# Nanobody design against a Spo0E-like sporulation regulatory protein

Target, the Spo0E-like sporulation regulatory protein from Peptoniphilus: MDKVLTEKYNRGRRLIKELNEVLDRYQKLQFYIDTDQETDKATKIVLETQARIMREYINILTKRLENTEY

Starting nanobody, numbered sequentially along the chain: QVQLQESGGGLVQAGGSLRLSCAASGRTFLIYSMGWFRKAPGKEREFVAAIILFTGSTYYADSVKGRFAFSRDNAKNTVYLQMNSLKPEDTAVYYCVASRVVADSLRDEDDYQYWGQGTQVTVSS

The predicted pose of the binder on its target:
């Protein structure tokens, strides 16, 4: 295995790990937002904003992963 | 916690078209990617196509590239597989699949946690 191919696999695996960790946190946040009925409106807006930011980060990480040989 | 329901299979003449649909229900925020696998008699189950829902990026087996097109309804967790220029060798049971995680490969059936019941596609010569 030449060194360049090994480095591409390693970058892809690191990206997969990061992406899975962020995805897990996003899924938990989205579940909380969808099921919580006691959080005030202002706090819910902040959490929804956080979820949107996490979706965009997941989107970007996914695009970066597509440029690897994973 | 996620259920997948396929529809759109049937009998079609060679050169014809079919559109498969797969609707996801339940905890659909758990789904990162969806895809299709198929099983023909006497053959191992094989990857057909996948879509990453966050980006809309699609991936195809070489045997179906240019003939099959994956799409989705952005408002729903429903995906479609448009199958054109069908050949007798496309005859199979088609399974909708979904993954809640980023797999090492979108092409490995073991990386999908949710499976539909399958829909039969038969292409006559």
């Amino acid at each position: 295995m030449d060194k360049v191919l090994t480095e591409k696999y390693n970058r892809g695996r690191r990206l997969i790990k990061e992406l899975n960790e962020v995805l897990d946190r996003y899924q938990k946040l989205q579940f909380y937002i969808d099921t919580d009925q006691e959080t005030d409106k202002a706090t819910k807006i902040v959490l929804e904003t956080q979820a949107r930011i996490m979706r965009e980060y997941i989107n970007i990480l996914t695009k970066r992963l597509e440029n690897t040989e994973y | 916690q996620v259920q997948l329901q396929e529809s759109g299979g049937g009998l079609v003449q060679a050169g014809g078209s079919l559109r498969l649909s797969c609707a996801a229900s339940g905890r659909t925020f758990l789904i990162y990617s969806m895809g299709w696998f198929r099983k023909a008699p006497g053959k191992e189950r094989e990857f057909v196509a996948a879509i990453i829902l966050f980006t809309g990026s699609t991936y195809y087996a070489d045997s179906v590239k240019g003939r099959f097109a994956f799409s989705r309804d952005n408002a729903k967790n429903t995906v479609y597989l448009q199958m054109n220029s069908l050949k007798p060798e496309d005859t199979a049971v088609y399974y909708c699949v979904a993954s809640r995680v980023v797999a090492d490969s979108l092409r490995d059936e073991d990386d999908y946690q949710y499976w539909g019941q399958g829909t039969q596609v038969t292409v006559s010569s």

All structures and binding outcomes here were predicted by computation, and none came from an experiment.

## CDR1 and CDR3

Trial 1 made F29Y, L30S and D104Y in the nanobody and scored level with the starting design, which remained the incumbent. Y29 kept phenylalanine's contacts with target Q27, Q30 and F31. S30 still hydrogen-bonded to target Q27 through its backbone, a bond that needs no particular side chain. Y104 traded a salt bridge with target R13 for contact with I16.

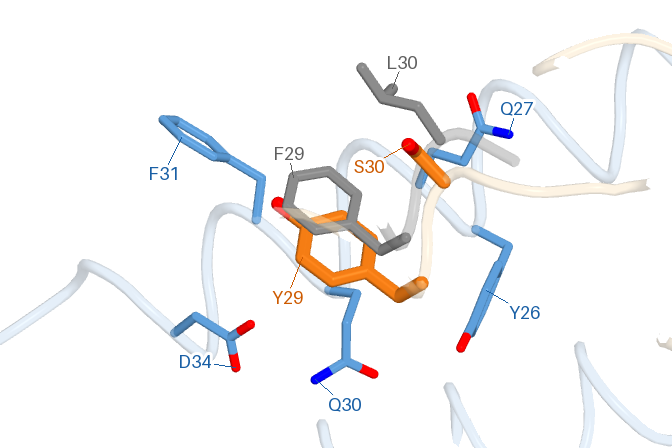
F29Y and L30S near target Q27, Q30 and F31, with old side chains gray, new ones orange and target residues blue. Throughout, dashed lines are the polar contacts of just the one model drawn; the discussion ignores those that don't recur across predictions.

With R100K, V101S and L106I in trial 2, the modelled interaction got stronger, and all three were carried forward. K100 kept the backbone bond to target Q27, S101 only grazed N20 and L23, as valine had, and position 106 stayed unengaged. The gains lay elsewhere: nanobody F29, F54 and T55 picked up target Y26, N59 and E66, respectively. The loops may have settled differently, but no single substitution can be credited.

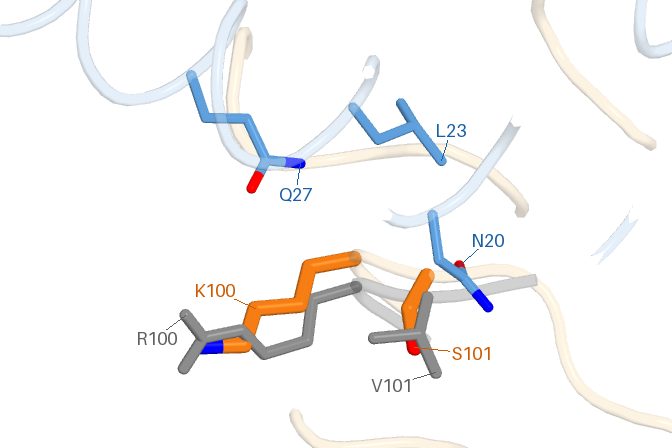
R100K and V101S beside target N20, L23 and Q27.

Trial 3 combined F29L, Y59R and V102L and scored far below the incumbent. The complex could not be modelled reliably, so the new contacts are unknown. Nanobody F29 had lain against four target residues, V102 had nestled among I16, L19 and N20, and Y59 had only brushed E66. Losing the ring or crowding the valine's site could each have been responsible.

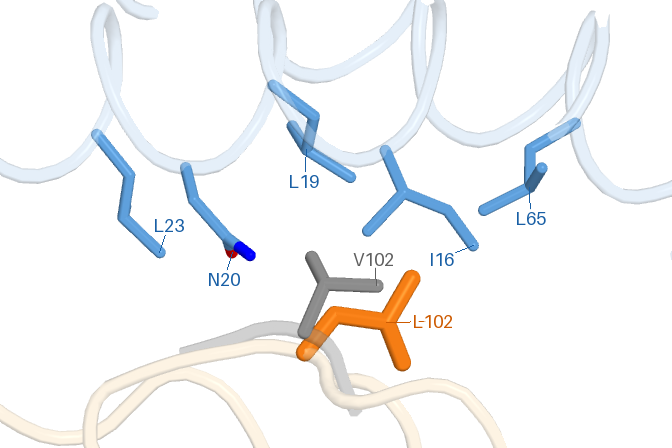
V102L with target I16, L19, N20, L23 and L65.

## The aromatic positions and the base of CDR3

F29Y, F54Y and K100T, in trial 4, outperformed the incumbent in silico and replaced it. Y29 covered target Y26, Q27, Q30 and F31, Y54 lay against L23, R55, I58 and N59, and T100 kept the backbone bond to Q27. Tyrosine's ring and hydroxyl plausibly suit these partly polar patches, but the contacts were the same as before and do not explain the gain.

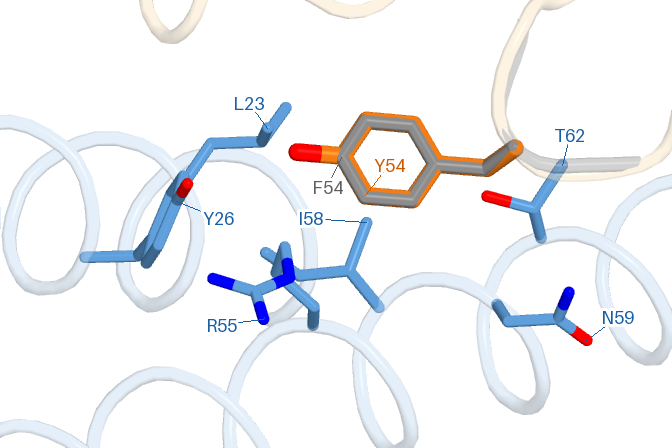
F54Y among target L23, Y26, R55, I58, N59 and T62.

Trial 5 introduced S57G and T100S, which were predicted to be tolerated but brought no advantage and were not kept. G57 lost serine's hydrogen bond to target E66, suggesting that this bond was dispensable. S100 held the backbone bond to target Q27, as arginine, lysine and threonine had.

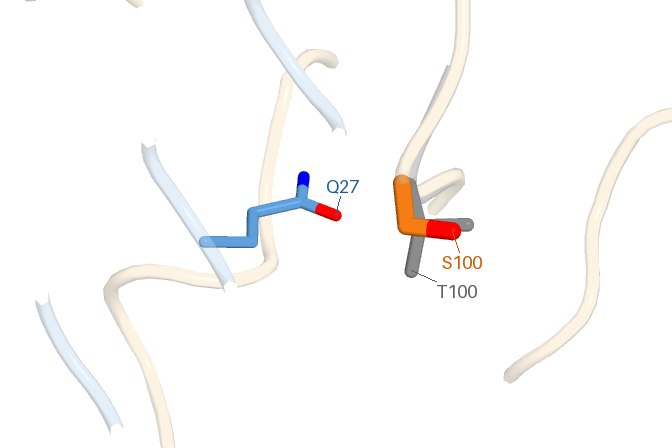
T100S next to target Q27.

Y29L and D104I, in trial 6, made the modelled interaction much weaker. Of tyrosine's four target partners, L29 retained only Q30, while I104 exchanged the R13 salt bridge for contact with I16. Nanobody Y54 also let go of target N59, and T100 lost its bond to Q27. Leucine at 29 had now featured in two large drops, which suggests this patch needs a broad ring, though neither trial isolated it.

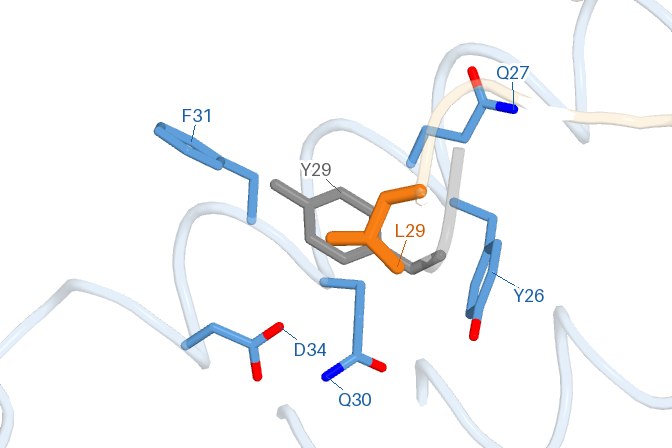
Y29L facing target Y26, Q27, Q30, F31 and D34.

## CDR3 and the interface margins

Trial 7 paired D104E with I106R, was superior by the score, and became the incumbent. Although still acidic, E104 gave up the salt bridge to target R13 and rested against I16. R106 formed a salt bridge with target E69, where isoleucine had made no lasting contact. A long, positive side chain reaching this acidic loop residue is a plausible source of the gain, although the two changes came together.

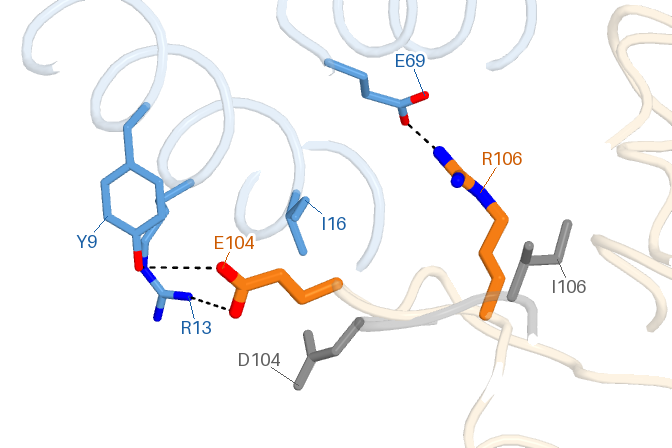
D104E and I106R with target Y9, R13, I16 and E69.

S33A and Q113N left the score essentially unchanged in trial 8 and were not adopted. Neither nanobody position engaged the target before or after, consistent with conservative changes away from the contact surface.

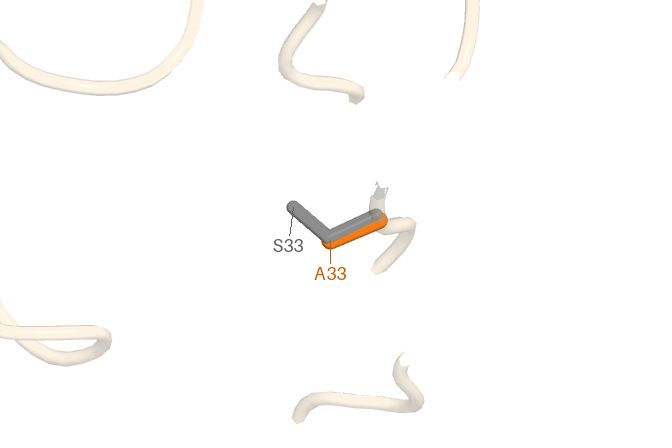
S33A, with no target residue close enough to be drawn.

In trial 9, Y59A, E104T and R106T underperformed in silico. A59 lost tyrosine's glancing contacts with target E66 and E69, T104 hardly reached I16, and T106 had no salt bridge to E69. Shortening all three side chains appears to have cost more than nanobody I52 recovered by contacting target T62.

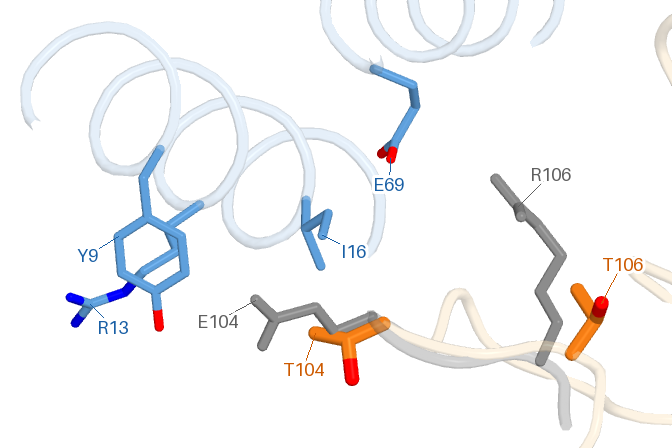
E104T and R106T with target Y9, R13, I16 and E69.

## CDR2 and its neighbouring loops

Trial 10 brought in R27V, T55Q and S57I, together predicted to be damaging. V27 lost arginine's contact with target F31. Q55 bonded to the backbone of target N59 instead of to E66, and I57 touched E66 but could not hydrogen-bond through its side chain. Removing both hydroxyls from that glutamate may have cost more than removing one in trial 5, though the lost F31 contact could also account for the drop.

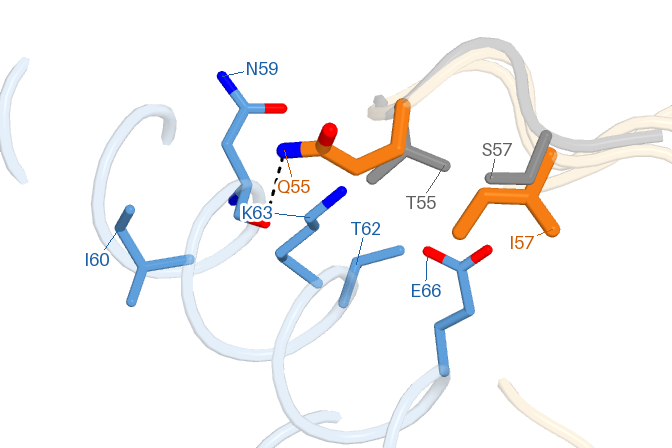
T55Q and S57I near target N59, T62, K63 and E66.

Y54S, T55S and E104W made trial 11 greatly inferior by the score. S54 hydrogen-bonded to target T62 but abandoned L23, R55 and I58. S55 kept the E66 bond while losing threonine's packing against T62 and K63. W104 spread over target Y9, G12 and I16, yet that added surface apparently could not offset the thinner CDR2 contact.

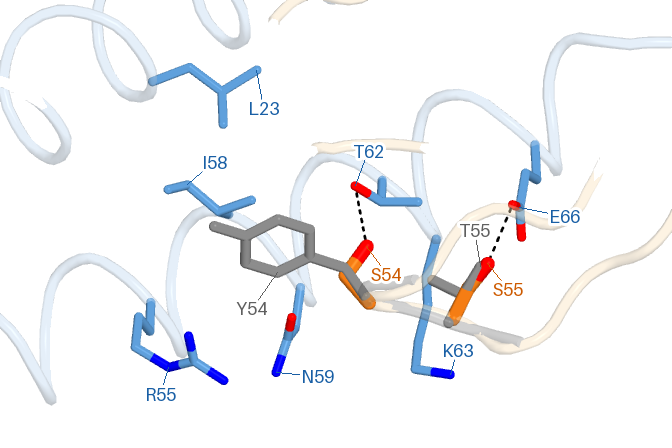
Y54S and T55S with target L23, R55, I58, N59, T62, K63 and E66.

Trial 12, with M34V and S105N, scored on a par with the incumbent, which stayed in place. Neither position held a steady target contact in either form. Nanobody Y32 picked up target L19 without evident benefit.

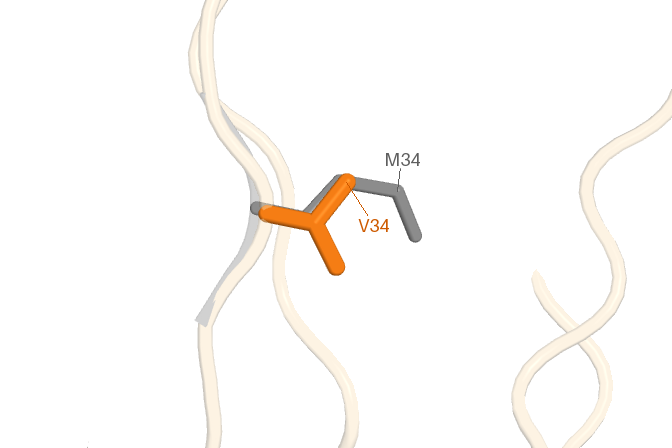
M34V, with no target residue near enough to appear.

The modelled interaction weakened sharply with S57N, V102P and E104D in trial 13. N57 preserved the bond to target E66, but P102 shifted from I16 and N20 toward L23, and D104 found no stable partner. Proline has no backbone NH and restricts the chain, which may explain why both its own bond to target N20 and the T100 bond to target Q27 disappeared.

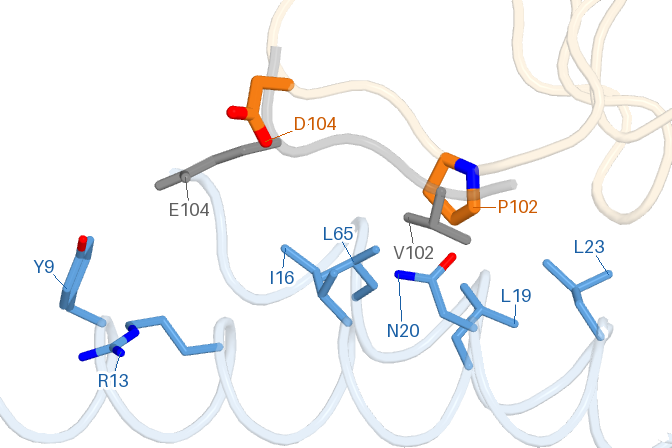
V102P and E104D near target R13, I16, L19, N20 and L23.

## Position 54 and CDR1

Trial 14 tested L30N, Y54N and S101L, and they underperformed by a wide margin in silico. N30 kept its contacts with target Q27, and L101 gained contact with N20. N54 hydrogen-bonded to target N59 and T62 but left L23, R55 and I58 uncovered. As with serine, polar bonds seemed a poor replacement for a ring on this largely nonpolar patch.

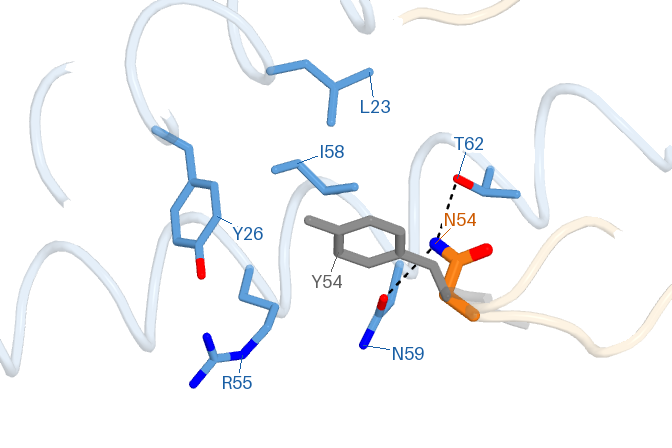
Y54N among target L23, R55, I58, N59 and T62.

L30V, Y54F and R106I scored below the incumbent in trial 15. V30 behaved like leucine, and F54 kept most of the ring's contacts, but I106 lost the salt bridge to target E69. Nanobody Y29 also slipped off target Y26, and Y32 lost packing against I58 and T62. The result fits a benefit from R106 or the Y54 hydroxyl without separating them.

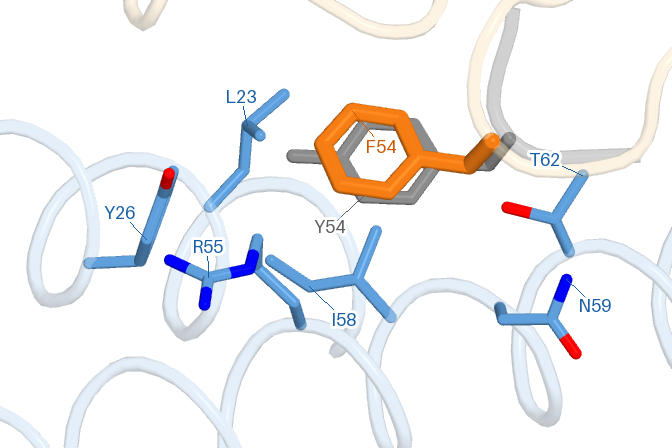
Y54F beside target L23, R55, I58, N59 and T62.

R27Y, Y32R and I52G, in trial 16, were predicted to be severely damaging. No dependable binding arrangement emerged, leaving the cause uncertain. Nanobody Y32 had touched target L23 and I58 and hydrogen-bonded to T62, so placing a charge there is a reasonable suspect. R27 had contacted target F31, and I52 had only skimmed T62 and E66.

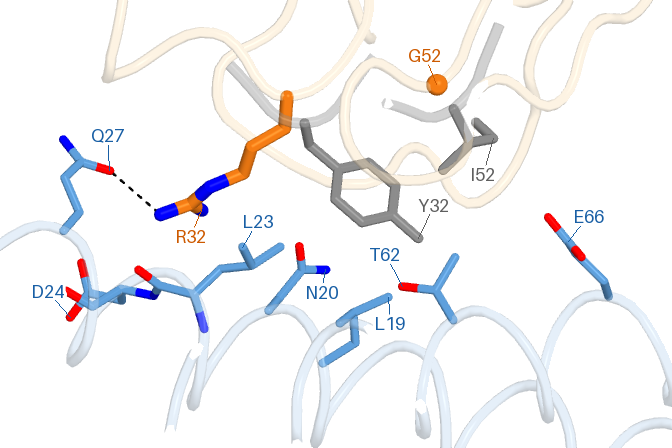
Y32R and I52G near target L19, L23, Q27, T62 and E66.

## What the target favors

The best design came from trial 7 and differed from the start by F29Y, F54Y, R100T, V101S, D104E and L106R. It scored far above the starting nanobody, with a confidently predicted interface.

Final sequence: QVQLQESGGGLVQAGGSLRLSCAASGRTYLIYSMGWFRKAPGKEREFVAAIILYTGSTYYADSVKGRFAFSRDNAKNTVYLQMNSLKPEDTAVYYCVASTSVAESRRDEDDYQYWGQGTQVTVSS

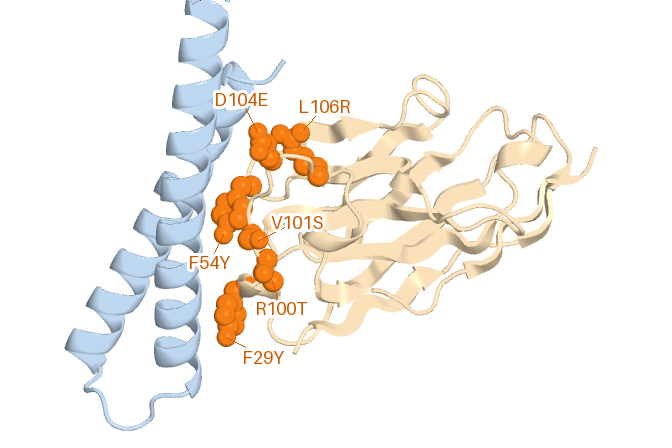
The final complex, with the target pale blue, the nanobody pale orange and side chains that differ from the start as orange spheres.

Although every trial changed several residues at once, the predictions favored three aromatic anchors on the nanobody: Y29 over target Y26, Q27, Q30 and F31; Y32 against L23, I58 and T62; and Y54 across L23, R55, I58 and N59. They also favored a compact valine at 102, against target I16 and L19 and backbone-bonded to N20.

Around that core, the preferred models had nanobody R27 on target F31, T55 bonded to E66, and R106 paired with E69. Positions 30 and 100 bound target Q27 through their backbones and accepted varied side chains. Nanobody E104 touched target I16, and a salt bridge to R13 was not required.

The predictions argued against leucine at 29, small polar residues at 54, leucine or proline at 102 and, more tentatively, arginine at 32.